The target is NADH-quinone oxidoreductase subunit NuoE from Desulfobacterales.

Target sequence: MMLSHPDITPDMVRQIDEIIETHKNTPGAVIPVLRMSQDTVGYLPVELIDYISRGLNIARSNVYGVATFYSLFSLTPRGRHIIRACMGTACYVKGGKEVVDRISRTYGINPGETTEDRRFSLEAVRCLGACGLAPVVVVDQDTYGGVKPDRALEILEKYE

Starting minibinder sequence: GAREFLRENSRELQEALESEDPERLREVAARQMERLKNFVKENAGSGELDEEIKELLPRFYAALEFGKALDTLDEEEREEMFEEMKEELRELQ

Predicted starting complex, target first:
Amino acid sequence: MMLSHPDITPDMVRQIDEIIETHKNTPGAVIPVLRMSQDTVGYLPVELIDYISRGLNIARSNVYGVATFYSLFSLTPRGRHIIRACMGTACYVKGGKEVVDRISRTYGINPGETTEDRRFSLEAVRCLGACGLAPVVVVDQDTYGGVKPDRALEILEKYE
Amino acid sequence: GAREFLRENSRELQEALESEDPERLREVAARQMERLKNFVKENAGSGELDEEIKELLPRFYAALEFGKALDTLDEEEREEMFEEMKEELRELQ
Repeated sequence: MMLSHPDITPDMVRQIDEIIETHKNTPGAVIPVLRMSQDTVGYLPVELIDYISRGLNIARSNVYGVATFYSLFSLTPRGRHIIRACMGTACYVKGGKEVVDRISRTYGINPGETTEDRRFSLEAVRCLGACGLAPVVVVDQDTYGGVKPDRALEILEKYE
Repeated sequence: GAREFLRENSRELQEALESEDPERLREVAARQMERLKNFVKENAGSGELDEEIKELLPRFYAALEFGKALDTLDEEEREEMFEEMKEELRELQ
């Protein structure tokens, strides 16, 4: 059985094989194996889920059903930079929706998604604790207040 | 139809979740998967039924595997997954 994916190294495959073998033939193996495999790789690409399904001899729809249901599991990679945009009422009144919409249109992602090149993940949060500075955008650990749509794009251009 | 079947079975799962008894949840989830298999078999041939089942299957698999895995989860993981399951079952009603 072969697992090939750009994000999965041969060392990771060996770890995944050990995880599968350890839990093979135990009741309730799906969740622990998914959790530990995600810890190893960082997320659960389709190829990995298929590999786990075959290795445990458990229906693909079962493994996929579990992996897609719980927010603990992620089927998409995490971006190199995390954009946190305030979705609270105060931020929307001061133009935060326009900032989020502009980011979404420019980079082709909605909240909860990651760009195809894995540069950005966009997260919607209810409160960033800086409502007096609304609209607020946080990129990684950097907080930006009073952000208008054009400035948001200028800020994001600096994050590789 | 399929919605009625799932709503009725969601109530039993909800009751098992509210009991906070892992053994009961595992037993109920396993029994409900068997009921689902029989329901699909008896109603085979409906395209709309198949799509409704496909949309809802992740919820049942999540419940079944959670019930099977309860003893392998730490308390924080168990609590988080438990709350997500309860919210999803509430939405089925």

All structures and binding changes described here are computed predictions, not laboratory measurements.

## Trial 1: Tyr61Gln/Leu73Phe

The starting design is the first template. Its Tyr61, on helix 3, rests against target Ser61 and Asn62, while its loop residue Leu73 grazes target Ile31 and Arg35. With Tyr61Gln/Leu73Phe, predicted binding is far weaker. The variant has no reliable pose, so contacts cannot show which replacement is responsible.

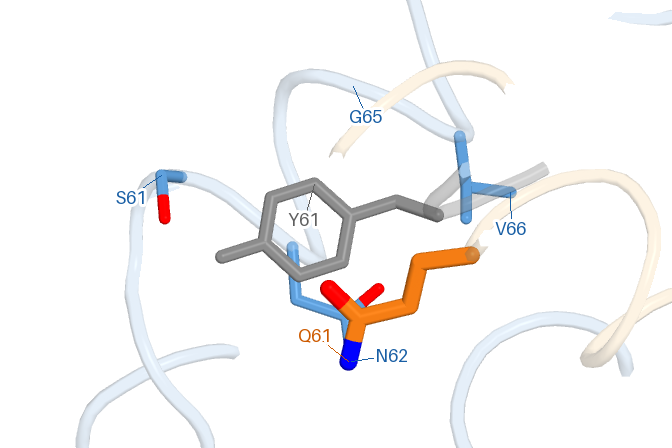
Tyr61Gln, with the old side chain in gray, the new one in orange, and target Ser61, Asn62, Gly65 and Val66 in blue. In every panel, a dashed line is a polar contact in that particular model; the discussion ignores those that don't recur across predictions.

## Trial 2: Tyr61His/Glu84Asn

Tyr61His/Glu84Asn changes the same tyrosine along with Glu84, a helix 4 residue that touches target Tyr70 and hydrogen-bonds to the backbone and side chain of target Ser71. The pair is predicted to bind worse. Its placement is uncertain, but the shorter, neutral asparagine may be unable to keep those bonds.

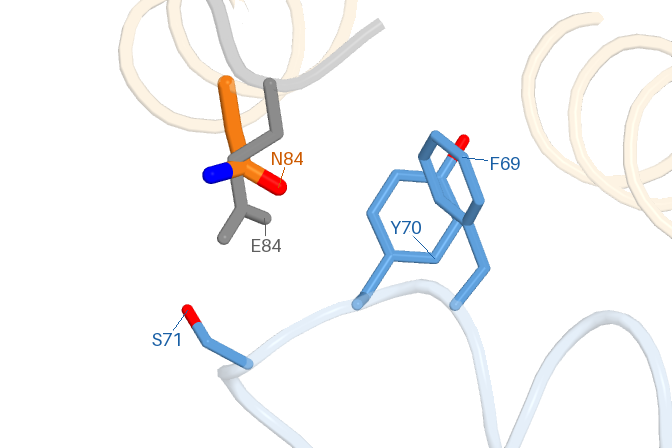
Glu84Asn, overlaid on the template's pose, with target Phe69, Tyr70 and Ser71.

## Trial 3: Glu65Leu/Glu77Asp

Binder Glu65 lies against target Val30, Ile31 and Val66 and hydrogen-bonds to target Asn62. Binder Glu77 forms a salt bridge with target Arg35. Glu65Leu/Glu77Asp is predicted to impair binding severely, and no dependable pose emerges. Leucine cannot make the side-chain hydrogen bond and aspartate has less reach, so either could contribute.

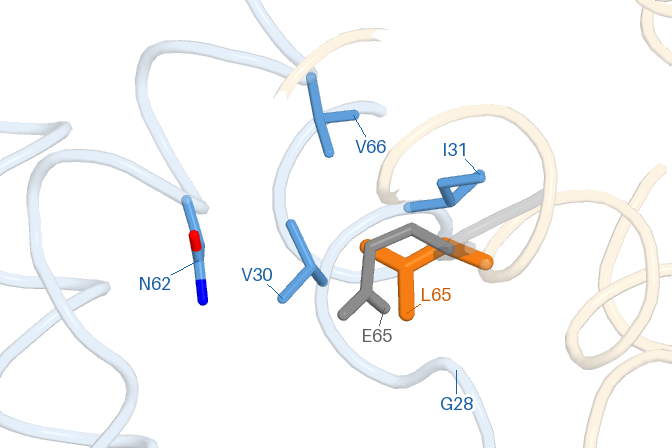
Glu65Leu among target Val30, Ile31, Asn62 and Val66.

## Trial 4: Glu84Lys/Met85Glu

Glu84Lys/Met85Glu reverses the charge facing target Ser71 and puts an acid in place of the methionine touching target Phe69. Predicted affinity is lower. The pose is unresolved, though lysine cannot accept hydrogen bonds as glutamate does, and a carboxylate is generally a poor partner for an aromatic face.

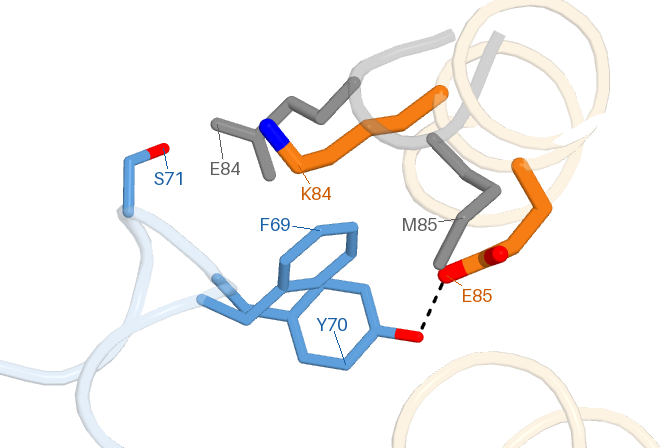
Glu84Lys/Met85Glu beside target Phe69, Tyr70 and Ser71.

## Trial 5: Arg59Tyr/Met81Tyr

Binder Arg59 contacts target Phe69, and binder Met81 contacts target Ile31 and Tyr70. Arg59Tyr/Met81Tyr leaves predicted binding about the same, so the template stays. Both tyrosines keep the old contacts, and Tyr81 also reaches target Leu72 and Phe73. Elsewhere, binder Met85 gains target Tyr70 while binder Ala69 loses target Ile31, so gains and losses may cancel.

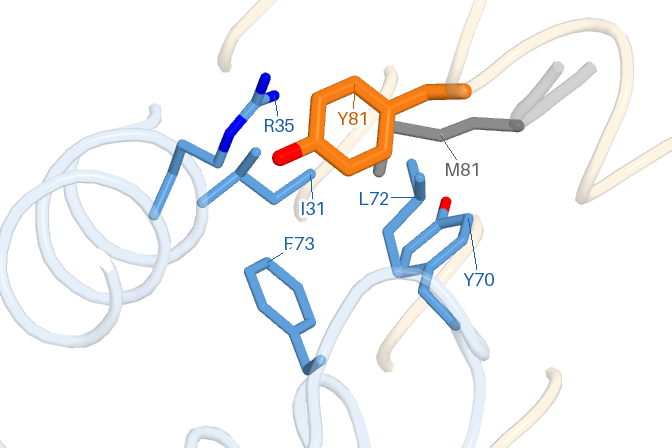
Met81Tyr with target Ile31, Tyr70, Leu72 and Phe73.

## Trial 6: Tyr61Asn

Tyr61Asn alone removes the ring lying against target Ser61 and Asn62. Predicted affinity is essentially unchanged, and the replacement is not kept. Asn61 touches target Asn62 and hydrogen-bonds to it, perhaps making up for the lost packing. The ring thus appears dispensable, which cautions against blaming its removal alone for trials 1 and 2.

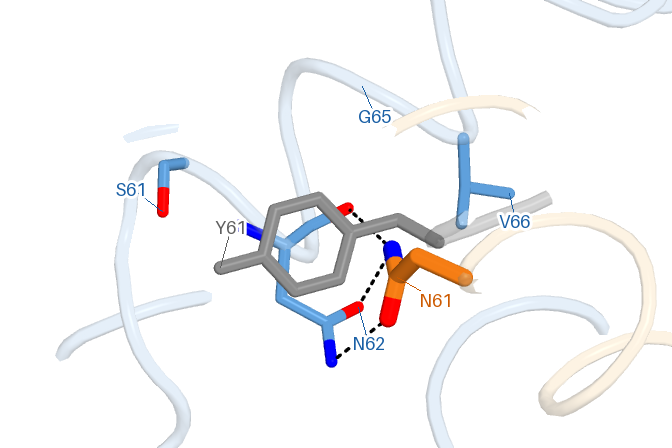
Tyr61Asn next to target Ser61, Asn62, Gly65 and Val66.

## Trial 7: Phe66Val/Leu73Met

Binder Phe66 only brushes target Ile31 and Tyr70, much as binder Leu73 brushes target Ile31 and Arg35. The Phe66Val/Leu73Met variant is predicted to bind worse and cannot be placed with confidence. Valine may be too short to reach the target, and its branching suits helices poorly, but the loop replacement could also matter.

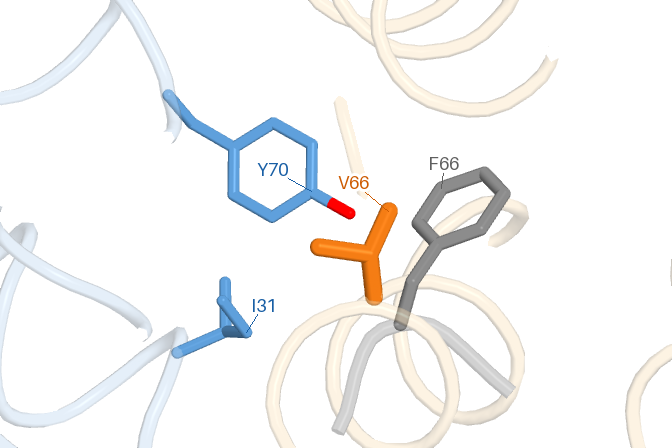
Phe66Val with target Ile31 and Tyr70.

## Trial 8: Phe66Met

Phe66Met puts a flexible, unbranched side chain where the ring skims target Ile31 and Tyr70. Predicted binding is far stronger, and this variant becomes the template. Met66 packs against both residues, probably because it can bend to fit this hydrophobic surface.

The surroundings adjust too. Binder Met85 gains target Tyr70, binder Ala62 stops packing against target Phe69 and Tyr70, and binder Glu65 leaves target Ile31. Some of the benefit may come from this resettling.

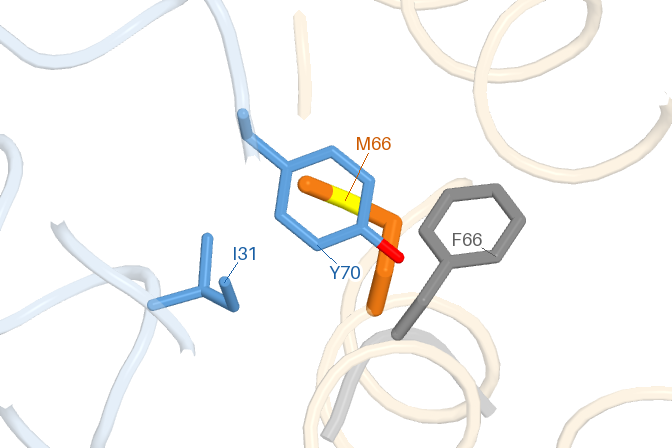
Phe66Met with target Ile31 and Tyr70.

## Trial 9: Pro58Val/Arg90Lys

In the new template, Pro58 lightly touches target Ser61 and Asn62, and Arg90 has no lasting target contact. Pro58Val/Arg90Lys is predicted to improve binding, and both replacements are carried forward. Contacts do little to explain this, since Val58 merely grazes target Ser61, Asn62 and Gly65, and Lys90 finds no steady partner. Removing proline might regularize helix 3, but that effect is not isolated.

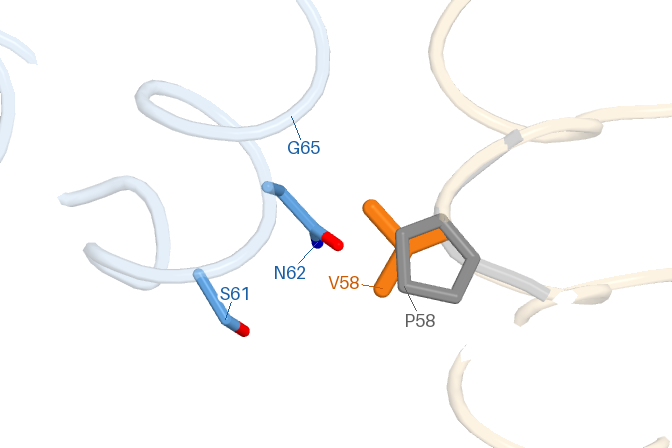
Pro58Val near target Ser61, Asn62 and Gly65.

## Trial 10: Glu84Arg

Binder Glu84 still sits against target Tyr70 and hydrogen-bonds to target Ser71. With Glu84Arg as the only replacement, predicted affinity is much lower. Arg84 lies along target Phe69 and Tyr70 but loses the bonds to Ser71. This suggests that the target loop needs a hydrogen-bond acceptor here, and that packing is no substitute.

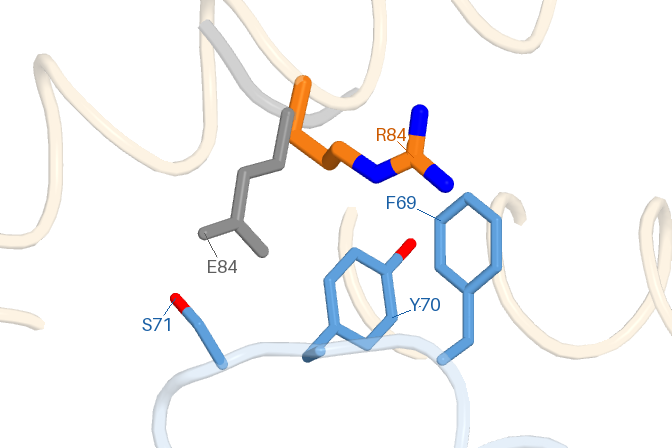
Glu84Arg beside target Phe69, Tyr70 and Ser71.

## Trial 11: Glu65Gln/Glu84Arg

Glu65Gln/Glu84Arg repeats the arginine and neutralizes binder Glu65, which now touches target Val30 and Val66. This variant is predicted to bind far worse than the template. Gln65 contacts target Gly28 and hydrogen-bonds to the backbone of target Val30, while Arg84 again lacks the bonds to target Ser71. The arginine could account for the whole loss, leaving glutamine's effect unknown.

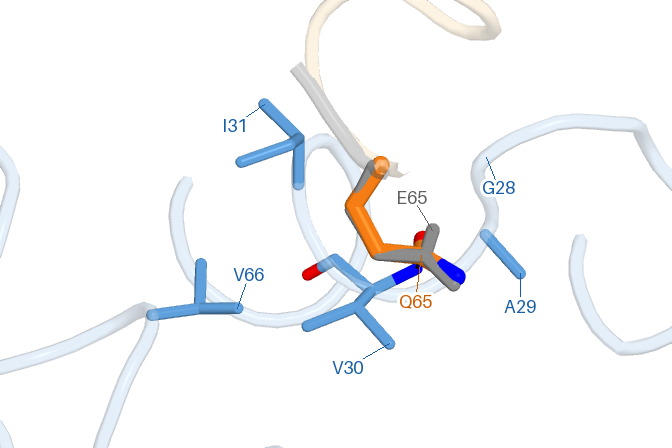
Glu65Gln with target Gly28, Val30, Ile31 and Val66.

## Trial 12: Met66Phe/Glu88Lys

Met66Phe/Glu88Lys restores the ring facing target Ile31 and Tyr70 and reverses the charge of a residue touching target Phe69. Predicted binding hardly changes, and the template is retained. Phe66 keeps only target Tyr70, while Lys88 still touches target Phe69 and adds a hydrogen bond to its backbone.

Given trial 8, the lysine may be offsetting a cost of the reversal. Alternatively, phenylalanine may fit better now that the template carries Val58 and Lys90.

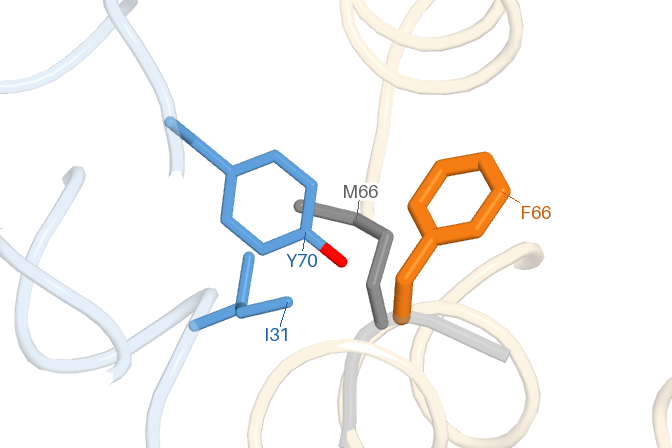
Met66Phe with target Ile31 and Tyr70.

## Trial 13: Glu77Asp/Glu84Ile

Binder Glu77 pairs with target Arg35 and touches target Leu72, while binder Glu84 bonds to target Ser71. Glu77Asp/Glu84Ile is predicted to impair binding. Asp77 preserves the salt bridge but loses Leu72, and Ile84 touches target Tyr70 without bonding to Ser71. Those missing bonds fit the other results at position 84, although the shorter acid may share the blame.

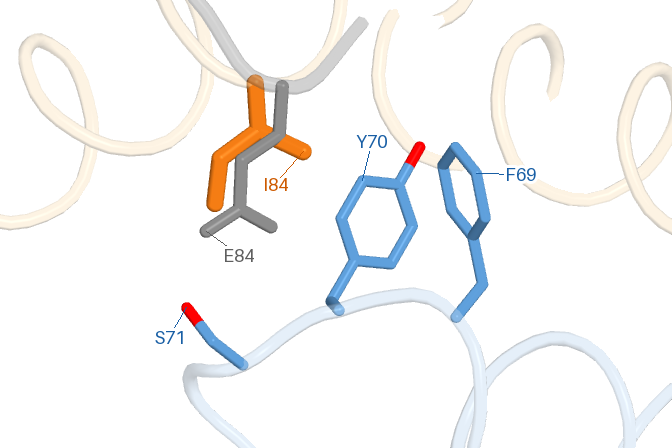
Glu84Ile beside target Phe69, Tyr70 and Ser71.

## Trial 14: Lys68Met/Glu80Lys

Binder Lys68 rests on target Gly28, and binder Glu80 makes no consistent contact. Predicted affinity is higher with Lys68Met/Glu80Lys, and both replacements join the template. Met68 covers target Pro27 as well as Gly28, while Lys80 just reaches target Ser71. Binder Glu65 also gains a hydrogen bond to the backbone of target Val30, and binder Leu73 settles against target Arg35. A nonpolar side chain plausibly suits the proline-glycine loop, but either replacement could drive the gain.

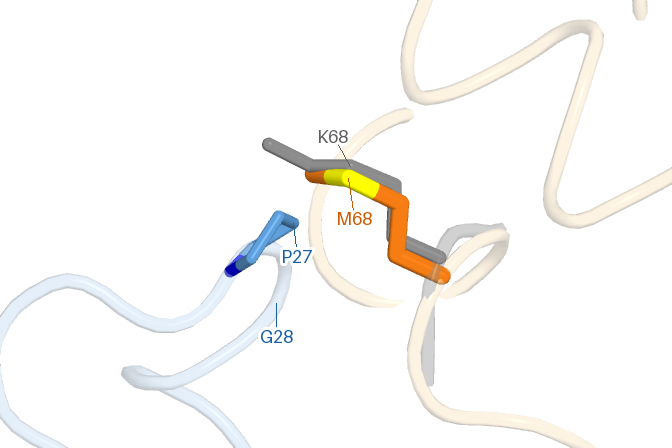
Lys68Met with target Pro27 and Gly28.

## Trial 15: Arg59Lys/Asp74Ser

Neither Arg59 on helix 3 nor the loop residue Asp74 steadily contacts the target in this template. With Arg59Lys/Asp74Ser, predicted binding is much the same, and the pair is not adopted. The new residues also lack steady contacts, which probably explains the indifference, although binder Leu73 loses its packing against target Arg35.

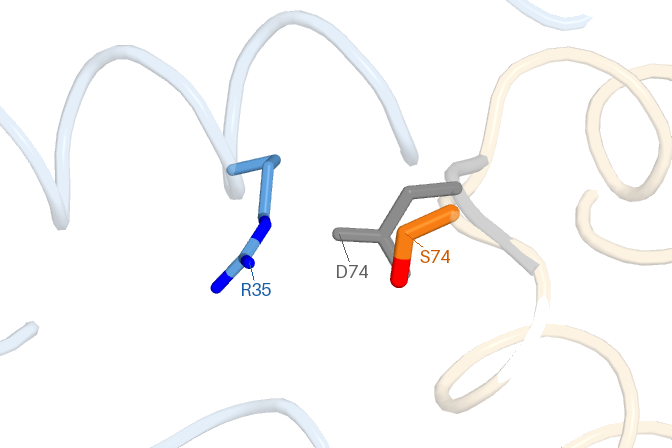
Asp74Ser with target Arg35.

## The resulting design

The best design comes from trial 14 and carries Pro58Val/Phe66Met/Lys68Met/Glu80Lys/Arg90Lys. It is predicted to bind far better than the starting design, with a confidently modelled interface.

Final sequence: GAREFLRENSRELQEALESEDPERLREVAARQMERLKNFVKENAGSGELDEEIKELLVRFYAALEMGMALDTLDEEEREKMFEEMKEELKELQ

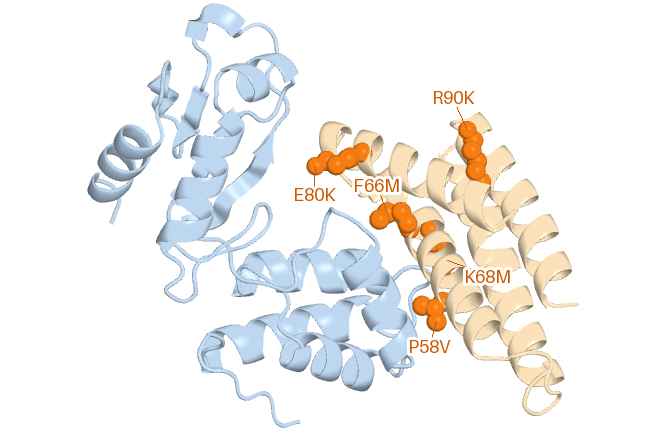
The final complex, with the target in pale blue, the binder in pale orange and the side chains that differ from the start as orange spheres.

## What this target wants from a binder

The predictions favor hydrophobic packing from binder helices 3 and 4 around target Ile31, Tyr70 and Leu72. A flexible methionine at binder position 66 gives the only gain traced to a single replacement, and binder Ala69, Met81 and Met85 cover the same patch. The binder backbone at Ala62 and Ala63 also hydrogen-bonds to target Tyr70.

Among polar contacts, binder Glu84 bonding to target Ser71 has the strongest support. Binder Glu65, at the backbone of target Val30, and Glu77, at target Arg35, also seem worth keeping, though neither is tested alone. The predictions further favor nonpolar Val58 and Met68 on the binder, each only as tested alongside a second replacement. Binder position 61 accepts either tyrosine or asparagine against target Asn62.

The main thing to avoid is replacing binder Glu84, especially with arginine, since every variant lacking it is predicted to bind worse. Leucine at binder position 65, valine at 66, glutamate at 85 and replacements of Leu73 are also suspect, although the evidence against them comes only from paired changes.